A phenylalanine on a helix of the target, a bacterial oxidoreductase domain-containing protein, lies beside the exposed edge of the protein's first strand. A 68-residue minibinder sets a helix against this patch, pairs a strand with that edge, and extends an acidic loop toward a cluster of charged side chains.

Target: MHVLVEKPIAATVADAQRMIDAAKANDRVLMVGQVERFNPAVEAVKRAIDGEDVISIQITRVGPFPPRMGEVGVVIDLAVHDIDIIRHLTESEIVEVQPQLARTKADREDTALLQFRLANGTIAHITTNWVTPYKVRTLQVATANKFVVADLMTRQVTEYFGQQPDGSYSTRGVMSWPAEPLKKELEAFAHAIRTGEPPAVTGEDGLRNLEVALRCLGEG

Starting binder: HLSKYQQRQLELLREFARDLRDAGDRNEEILLIVVPDDDDDPDGNSLTLVVEIYIDKDGNITIIARLQ

Backbone model:
């Protein structure tokens, strides 16, 4: 059975590993539904920073409490998207985590400030909560040569570049083509089924995202 | 029962199944576990959508969708 499973891949690392092993043993595709990988703004940022030495990434993902409270807090429900984005943009792994969590109204964390160091030396920060009355989803990437700002909701992407000793700089908009992320996700899943190539978001990607999220919760 | 978001998801899944069949993918069993995205749920009360897709050797498509 080919499987596309929405994030997180599983509740535990052990269950995630069993799913990965079962898919390999049966020569079947396991793809994880990290839908933000297919956000046109994320792809535009990835194009804009191609070949760049990424210094830092900053992501804000905040909004109101969800209508139906689940069994998980903001780290599993929201920040897992941003963990995946950080790994995707840098093509590197998170090796250090420094979480600050708060529980204000829910049984689980509803506020998180998360700091990371990646194996390639990049540093990153996620601000996520359910205590903001409106939604904000922003991504900021600093490289040796550029600063790139993306609004993941409007899909507007701007890069700032060409800094001179006198303090001048240039800006330009980065083209972000309209696309329906779920449709792109399904196209990638179908491609993996047809070709036998690894899916765009592997079970191993899902496992790595889950491991980082659990370390942020103090369970790793 | 289905939200507008979930109805769009099912439309996309029907296209996906037809595209796989038309590309020659047969004897396939596909499981999709879809959790509602809070951004796109105007009701604020969405259940998990679980979809099973079967494409038999003759190209017949069966889609079973459940809310959980």
């Amino acid at each position: 059975m080919h499987v596309l499973v929405e994030k997180p891949i599983a509740a535990t690392v052990a269950d995630a590993q069993r799913m990965i092993d079962a898919a390999k043993a049966n020569d079947r595709v396991l793809m994880v539904g990290q839908v933000e990988r297919f956000n046109p703004a994320v792809e535009a940022v990835k194009r804009a920073i191609d070949g760049e030495d990424v210094i830092s990434i900053q992501i804000t993902r905040v909004g109101p409490f969800p209508p139906r409270m689940g069994e998980v807090g903001v780290v599993i429900d929201l920040a897992v998207h941003d963990i995946d984005i950080i790994r995707h943009l840098t093509e590197s792994e998170i090796v250090e985590v420094q979480p600050q969590l708060a529980r204000t109204k829910a049984d689980r964390e509803d506020t998180a400030l998360l700091q990371f160091r990646l194996a390639n030396g990049t540093i990153a920060h996620i601000t996520t909560n359910w205590v903001t009355p409106y939604k904000v989803r922003t991504l900021q990437v600093a490289t040796a040569n550029k600063f790139v700002v993306a609004d993941l909701m409007t899909r507007q992407v701007t890069e700032y570049f060409g800094q001179q000793p006198d303090g001048s700089y240039s800006t330009r908009g980065v083209m972000s083509w309209p696309a329906e992320p779920l449709k792109k996700e399904l196209e990638a899943f179908a491609h993996a089924i047809r070709t036998g190539e690894p899916p765009a978001v592997t079970g191993e990607d899902g496992l790595r995202n889950l491991e980082v999220a659990l370390r942020c919760l103090g369970e790793g | 029962h289905l939200s507008k978001y979930q109805q769009r998801q099912l439309e996309l899944l029907r296209e996906f199944a037809r595209d796989l069949r038309d590309a020659g993918d047969r004897n396939e069993e596909i499981l999709l576990i879809v959790v509602p995205d809070d951004d796109d749920d105007p009701d604020g009360n969405s259940l998990t959508l679980v979809v099973e897709i079967y494409i038999d050797k003759d190209g017949n498509i069966t889609i079973i969708a459940r809310l959980q």

All structures and outcomes here come from prediction, and none from experiment. Each mutant is made from the baseline, the best design up to that point, and is compared with it.

The first mutant is L20T/S46E. In the binder's helix, L20 rests against target A190, while S46, in a loop, grazes target R68. Predicted affinity is lower, and the starting design remains the baseline. The mutant cannot be placed reliably on the target. A polar threonine may suit the nonpolar patch poorly, but its effect cannot be separated from that of the added charge.

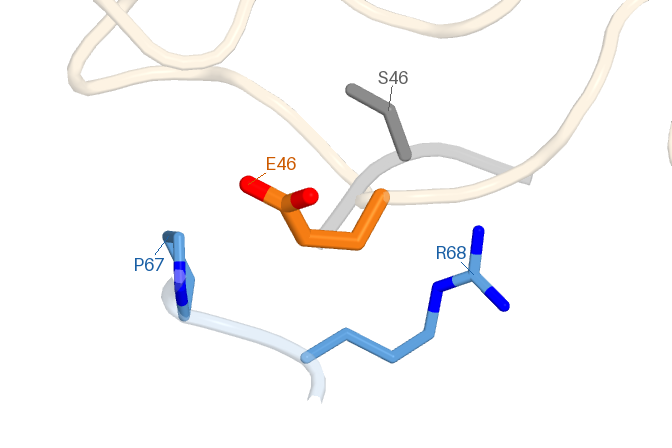
S46E, overlaid on the baseline pose near target P67 and R68, with the old side chain gray, the new one orange and the target's residues blue. Each close-up shows one of several predicted models, with close polar atoms joined by dashes; some don't hold up in repeat predictions, and the text doesn't count them.

L20M/I33Y changes the same leucine along with binder I33, which makes backbone hydrogen bonds to target L4 and E6 and leans on V5. Predicted binding is about unchanged, and neither swap is kept. M20 reaches target I193, binder D25 gains a salt bridge to target R194, and Y33 preserves the isoleucine's contacts. Strand pairing runs through the backbone, which may explain the tolerance at 33.

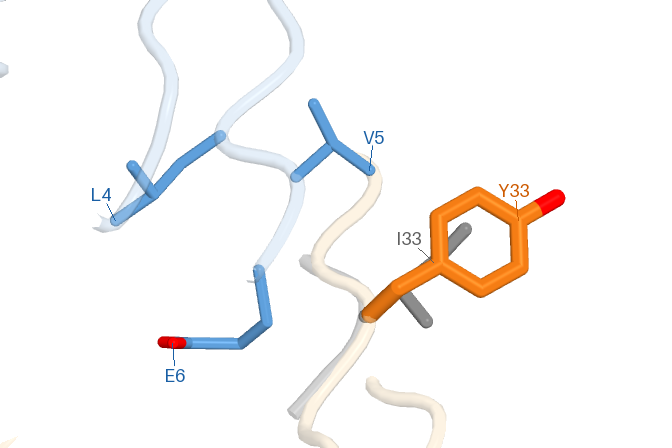
I33Y beside target L4, V5 and E6.

In D25L/I30Q, the binder gives up a loop aspartate at the fringe of target I193 and R194, and a strand isoleucine that sits against F189, the target's helix phenylalanine. The pair scores below the baseline and is dropped. No dependable binding arrangement emerges. Pressing a polar amide onto an aromatic surface is a plausible cost, though either swap could contribute.

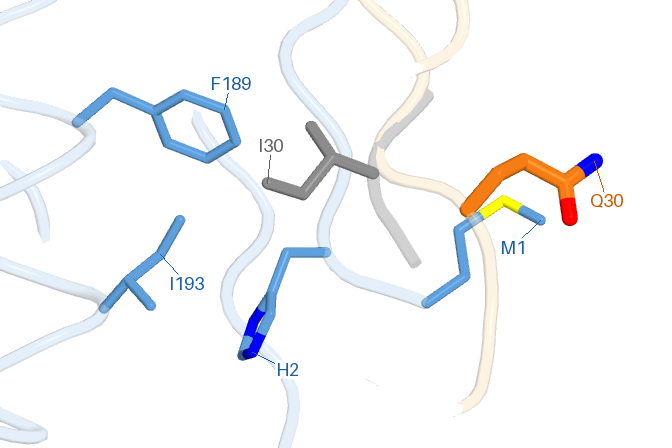
I30Q, overlaid on the baseline pose, with target M1, H2, F189 and I193.

Next comes E28Q/D38S. Binder E28 hydrogen-bonds to target H2 and forms a salt bridge with target R28, while the loop residue D38 lies close to another acid, target D77. Predicted affinity is higher, and both swaps enter the baseline. Q28 keeps the hydrogen bond but loses the salt bridge. S38 touches target P66 and hydrogen-bonds to D77 through both backbone and side chain, and neighboring binder D37 engages target K7 and H81. Relief of charge repulsion at 38 is the likely benefit, even though D37 now approaches D77 itself.

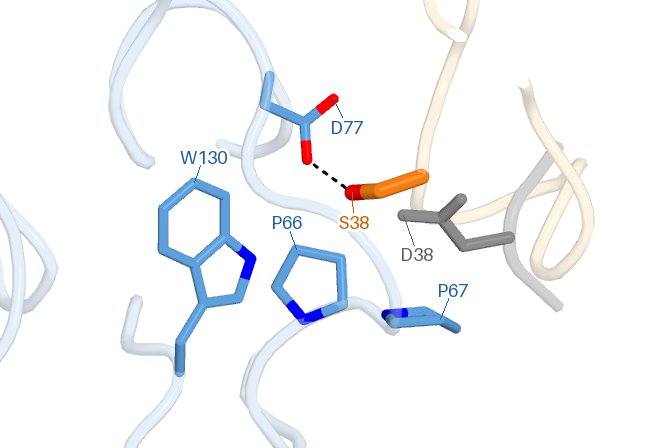
D38S among target P66, P67, D77 and W130.

D25A/S38A trims the binder's D25, now resting on target R194, and removes the serine hydroxyl that bonds to target D77. The calculation has no clear preference, so the baseline stands. A25 has no lasting contact, and A38 retains only target P66, while binder L20 gains target I193 and R194. Unless these changes offset one another, being small and uncharged seems to matter more at 38 than hydrogen bonding.

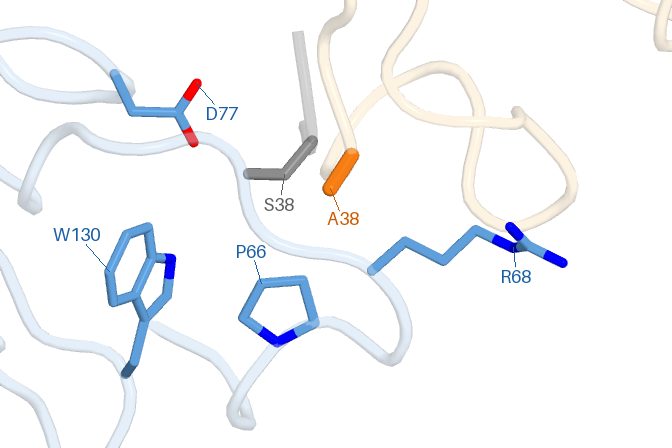
S38A with target P66, R68, D77 and W130.

L20V shortens the helix side chain that meets target A190. It scores about level with the baseline and is not retained. Valine only skims A190, so close packing here appears dispensable. Because valine and threonine have similar shapes, the earlier L20T/S46E result probably reflects polarity or the swap at 46 more than lost length.

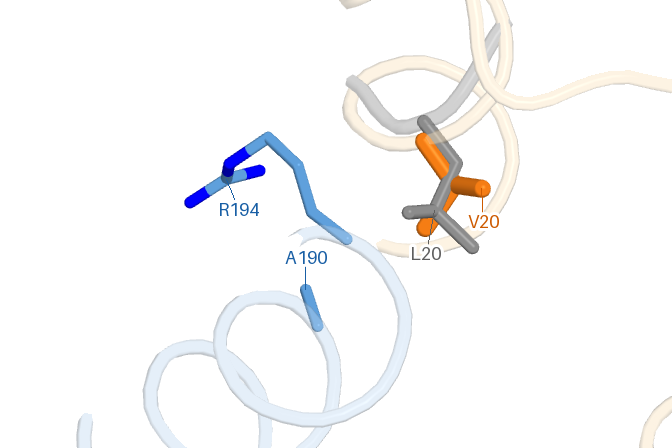
L20V near target A190 and R194.

F16W enlarges the ring that the binder's helix places among target L186, F189 and A190. Predicted binding is reduced, and phenylalanine stays. Tryptophan keeps those neighbors and adds a hydrogen bond to the backbone of L186, but binder L12 loses target K183. The larger ring may disturb the seating of the helix by more than the extra bond repays.

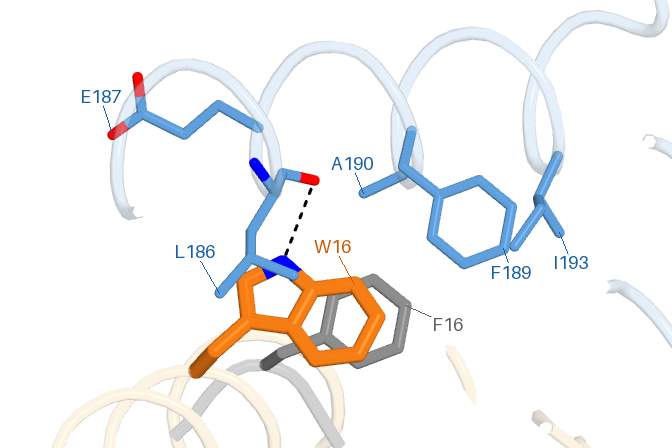
F16W against target L186, F189 and A190.

With I33V, the strand residue lying on target V5 loses a carbon. Predicted affinity is essentially the same, and the baseline keeps isoleucine. Valine holds both that contact and the backbone bonds to target L4 and E6. As with tyrosine, a residue suited to a strand seems to be enough.

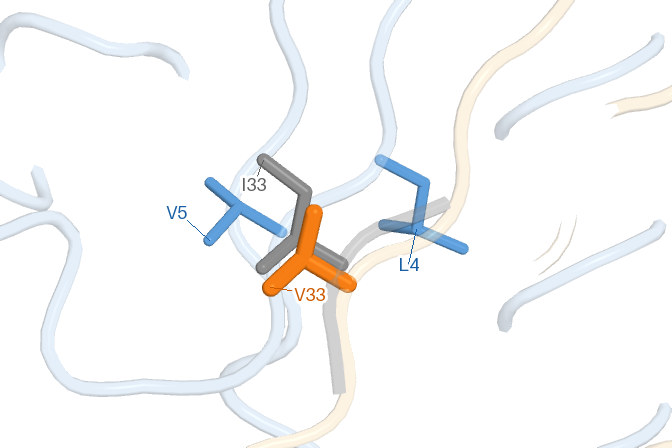
I33V alongside target L4 and V5.

E15F/I30N replaces a helix glutamate in marginal contact with target K183, and the isoleucine on target F189. This mutant scores far below the baseline and is discarded. Its position on the target is too uncertain for contacts to be read. Both mutants with an amide at binder position 30 behave this way, suggesting a need for a hydrophobic residue there, although neither isolates the swap.

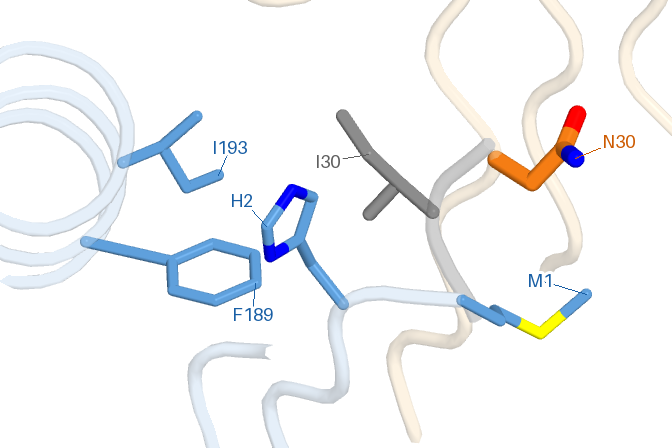
I30N with target M1, H2, F189 and I193.

D25E lengthens the acidic loop side chain that lies against target R194. The calculation favors it, and it becomes the baseline. E25 still rests on R194, and binder L20 now touches that arginine too. The extra methylene may let loop and helix settle more comfortably while keeping a negative charge near a positive one.

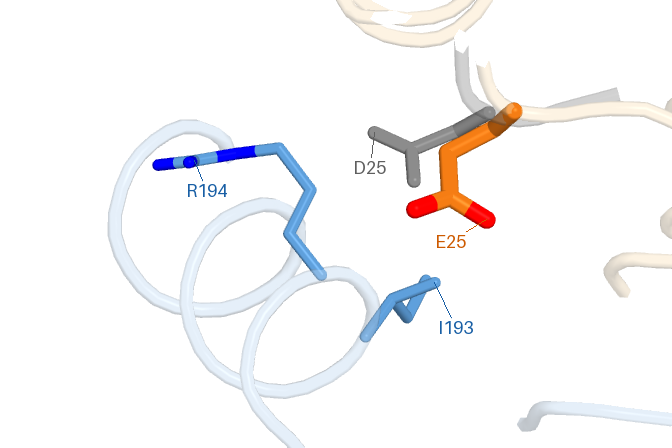
D25E next to target I193 and R194.

D37Y removes a binder aspartate that forms a salt bridge with target K7 and a hydrogen bond with H81, but also sits near the acidic D77. Predicted binding is effectively unchanged, so aspartate remains. Tyrosine lies against target K7 and D77, and binder I30 loses contact with target I193. Lost polar bonds may be balanced by new packing and less repulsion.

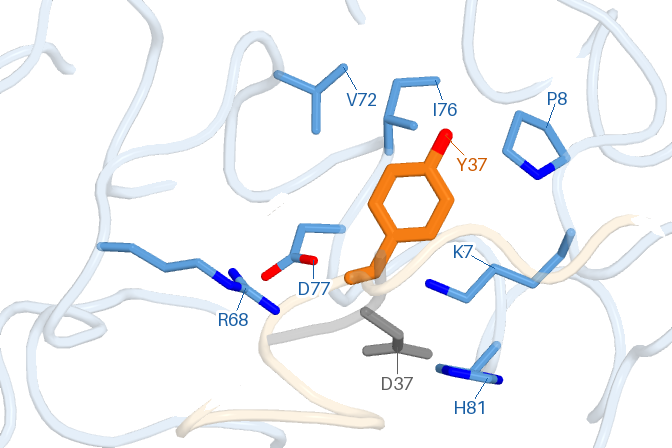
D37Y amid target K7, D77 and H81.

Farther along the loop, D40F replaces an aspartate that only brushes target V35. Predicted binding is improved, and the swap is carried forward. The ring settles against target V35, E36 and H81, while binder Y5 picks up target L182. It probably helps both to cover this surface and to take a negative charge away from the vicinity of E36.

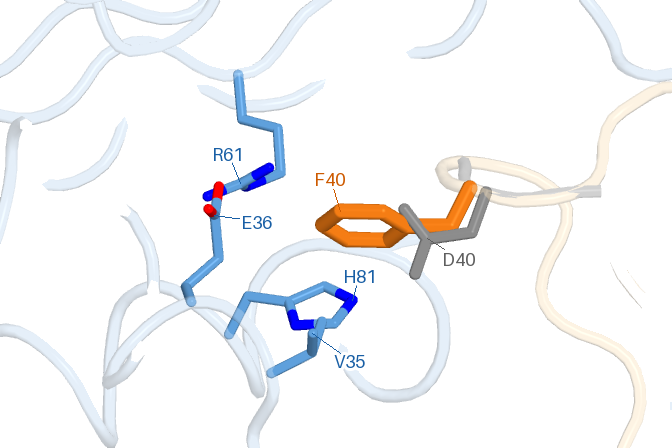
D40F with target V35, E36, R61 and H81.

V35T/F40Q exchanges that ring for an amide and alters the binder's own V35, which lightly touches target E6, K7 and P8. The mutant scores above the baseline and replaces it. T35 hydrogen-bonds to the backbone of target K7, Q40 keeps only target V35, and binder D39 gains target H81. The threonine's new bond plausibly outweighs the lost packing, so glutamine need not be an improvement in itself.

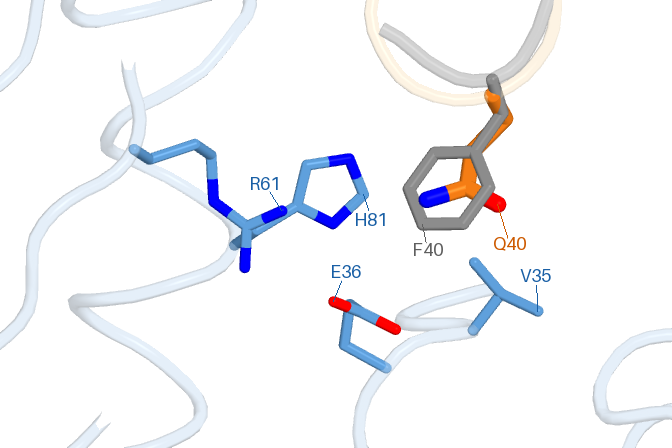
F40Q facing target V35, E36, R61 and H81.

S38M/D39Y alters the middle of the loop. Binder S38 touches target P66 and M69 and bonds to D77. Binder D39 forms salt bridges with target R61 and R137 and a backbone hydrogen bond with K135. Predicted affinity is far lower, and both swaps are left behind. M38 contacts target P66 and R68 without bonding to D77, while Y39 touches target L78 and hydrogen-bonds to R137, but cannot form salt bridges. Lost charge pairing and added bulk are both likely costs.

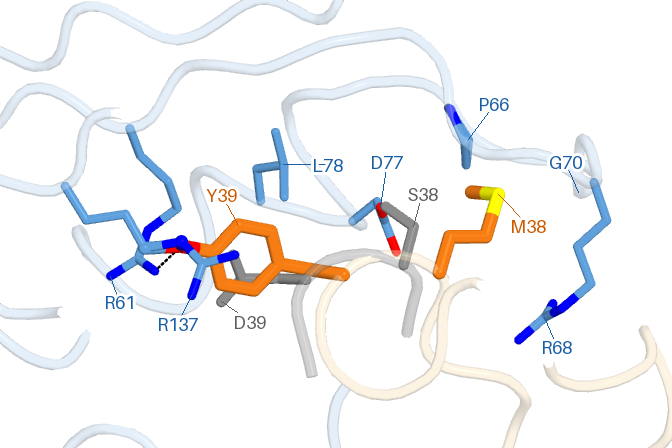
S38M and D39Y among target R61, P66, R68, D77, L78 and R137.

In V34F/S46G, the binder residues replaced are a strand valine on target E6 and a loop serine that now rests on target R68. Predicted affinity is higher, making this the baseline. F34 spans target L4 and E6, binder L32 gains target F189, and G46 scarcely reaches R68. Fuller packing along the strand is a reasonable explanation, though glycine's flexibility could also help.

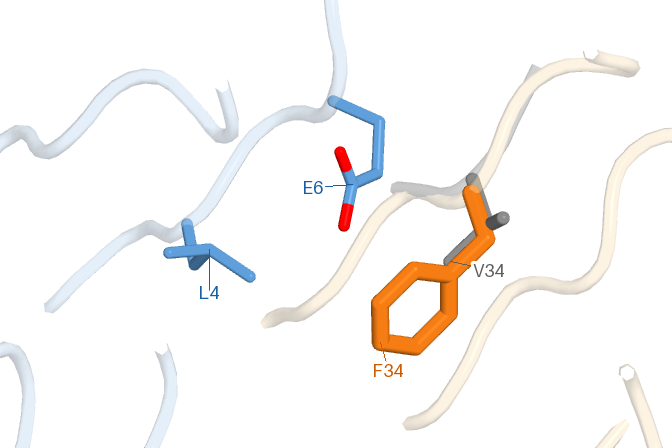
V34F beside target L4 and E6.

D37K/S38F reverses the charge paired with target K7 and puts a ring in place of the serine bonded to target D77. The calculation disfavors the pair, and the baseline holds. K37 finds a salt bridge with target E6, while F38 lies against target P66, R68 and G70, with the D77 bonds gone. As with methionine, a large residue at 38 may displace the loop, although the charge reversal could share the blame.

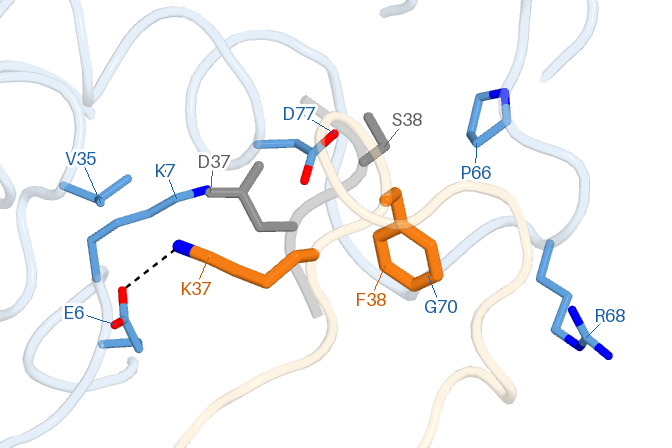
D37K and S38F with target E6, K7, P66, R68, G70 and D77.

E25R/L32F changes the glutamate on target R194 and the strand leucine that touches target L4 and F189. It scores roughly even with the baseline and is not adopted. F32 adds target L186, but R25 makes only glancing contact with target I193 and R194, and binder Q28 loses its bond to target H2. Better packing at 32 may cancel the cost of bringing arginines together.

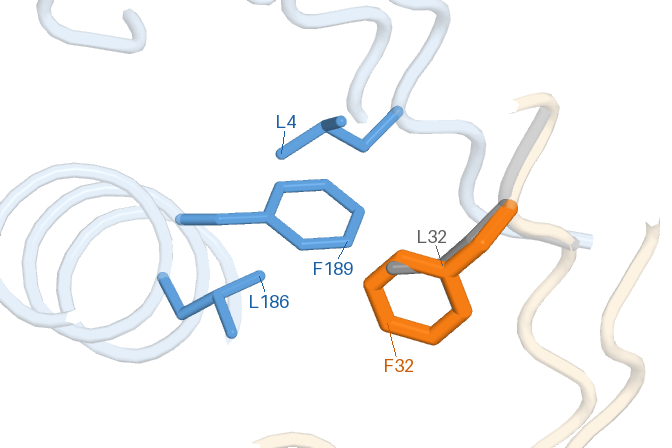
L32F against target L4, L186 and F189.

L13A/Q40F shortens a helix leucine lying on target L186 and restores the ring where glutamine touches target V35. Predicted binding is improved, and both swaps are kept. F40 again covers target V35, E36 and H81. A13 hardly meets L186, but binder L32 now contacts it. The earlier D40F result points to the ring as the likelier source of the gain, while the alanine's own effect is unresolved.

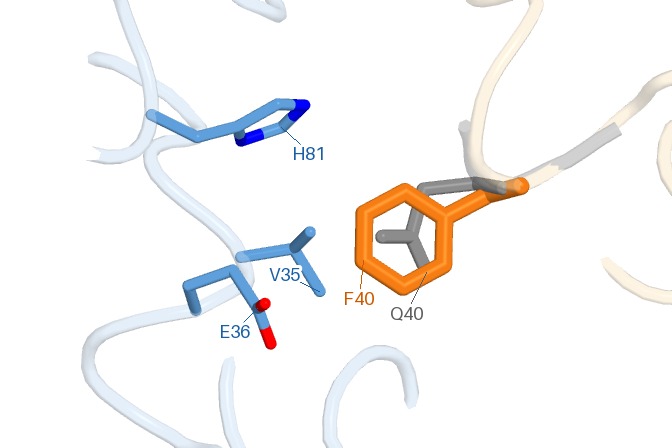
Q40F with target V35, E36 and H81.

This mutant is the best of the series and scores far above the starting design, from which it differs by L13A/D25E/E28Q/V34F/V35T/D38S/D40F/S46G.

Final binder: HLSKYQQRQLELAREFARDLRDAGERNQEILLIFTPDSDFDPDGNGLTLVVEIYIDKDGNITIIARLQ

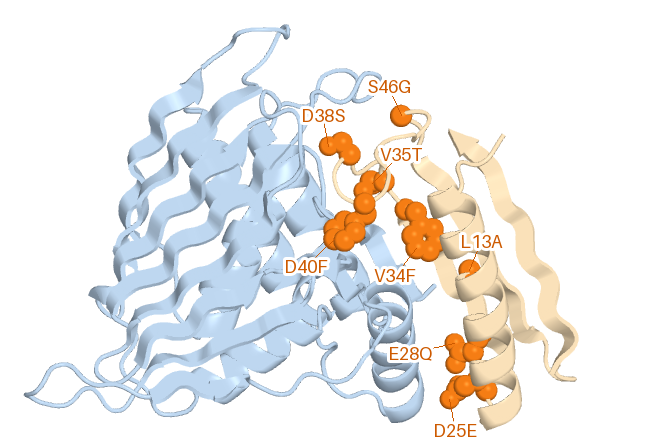
The final complex, with the target pale blue, the binder pale orange and the side chains that differ from the start as orange spheres.

The predictions favor a binder that covers target L182, L186, F189, A190 and I193 with nonpolar side chains, supplied here by L12, F16, L20, I30 and L32. Phenylalanine is preferred to tryptophan at 16, and polar residues at 20 or 30 appear only in disfavored mutants. Binder residues 29, 31 and 33 pair through their backbones with target H2, L4 and E6, with some freedom of side chain at 33. Favored designs continue this edge with an aromatic residue at 34 and a threonine at 35 that bonds to the target backbone.

In the binder's loops, the calculation prefers glutamate to aspartate at 25, beside target R194, and favors phenylalanine at 40, against target V35, E36 and H81. Paired swaps further suggest a small, uncharged residue at 38, next to target D77, and an aspartate at 39, facing target R61, K135 and R137. On that evidence, the things to avoid in this loop are negative charge or bulk at 38 and loss of the acid at 39.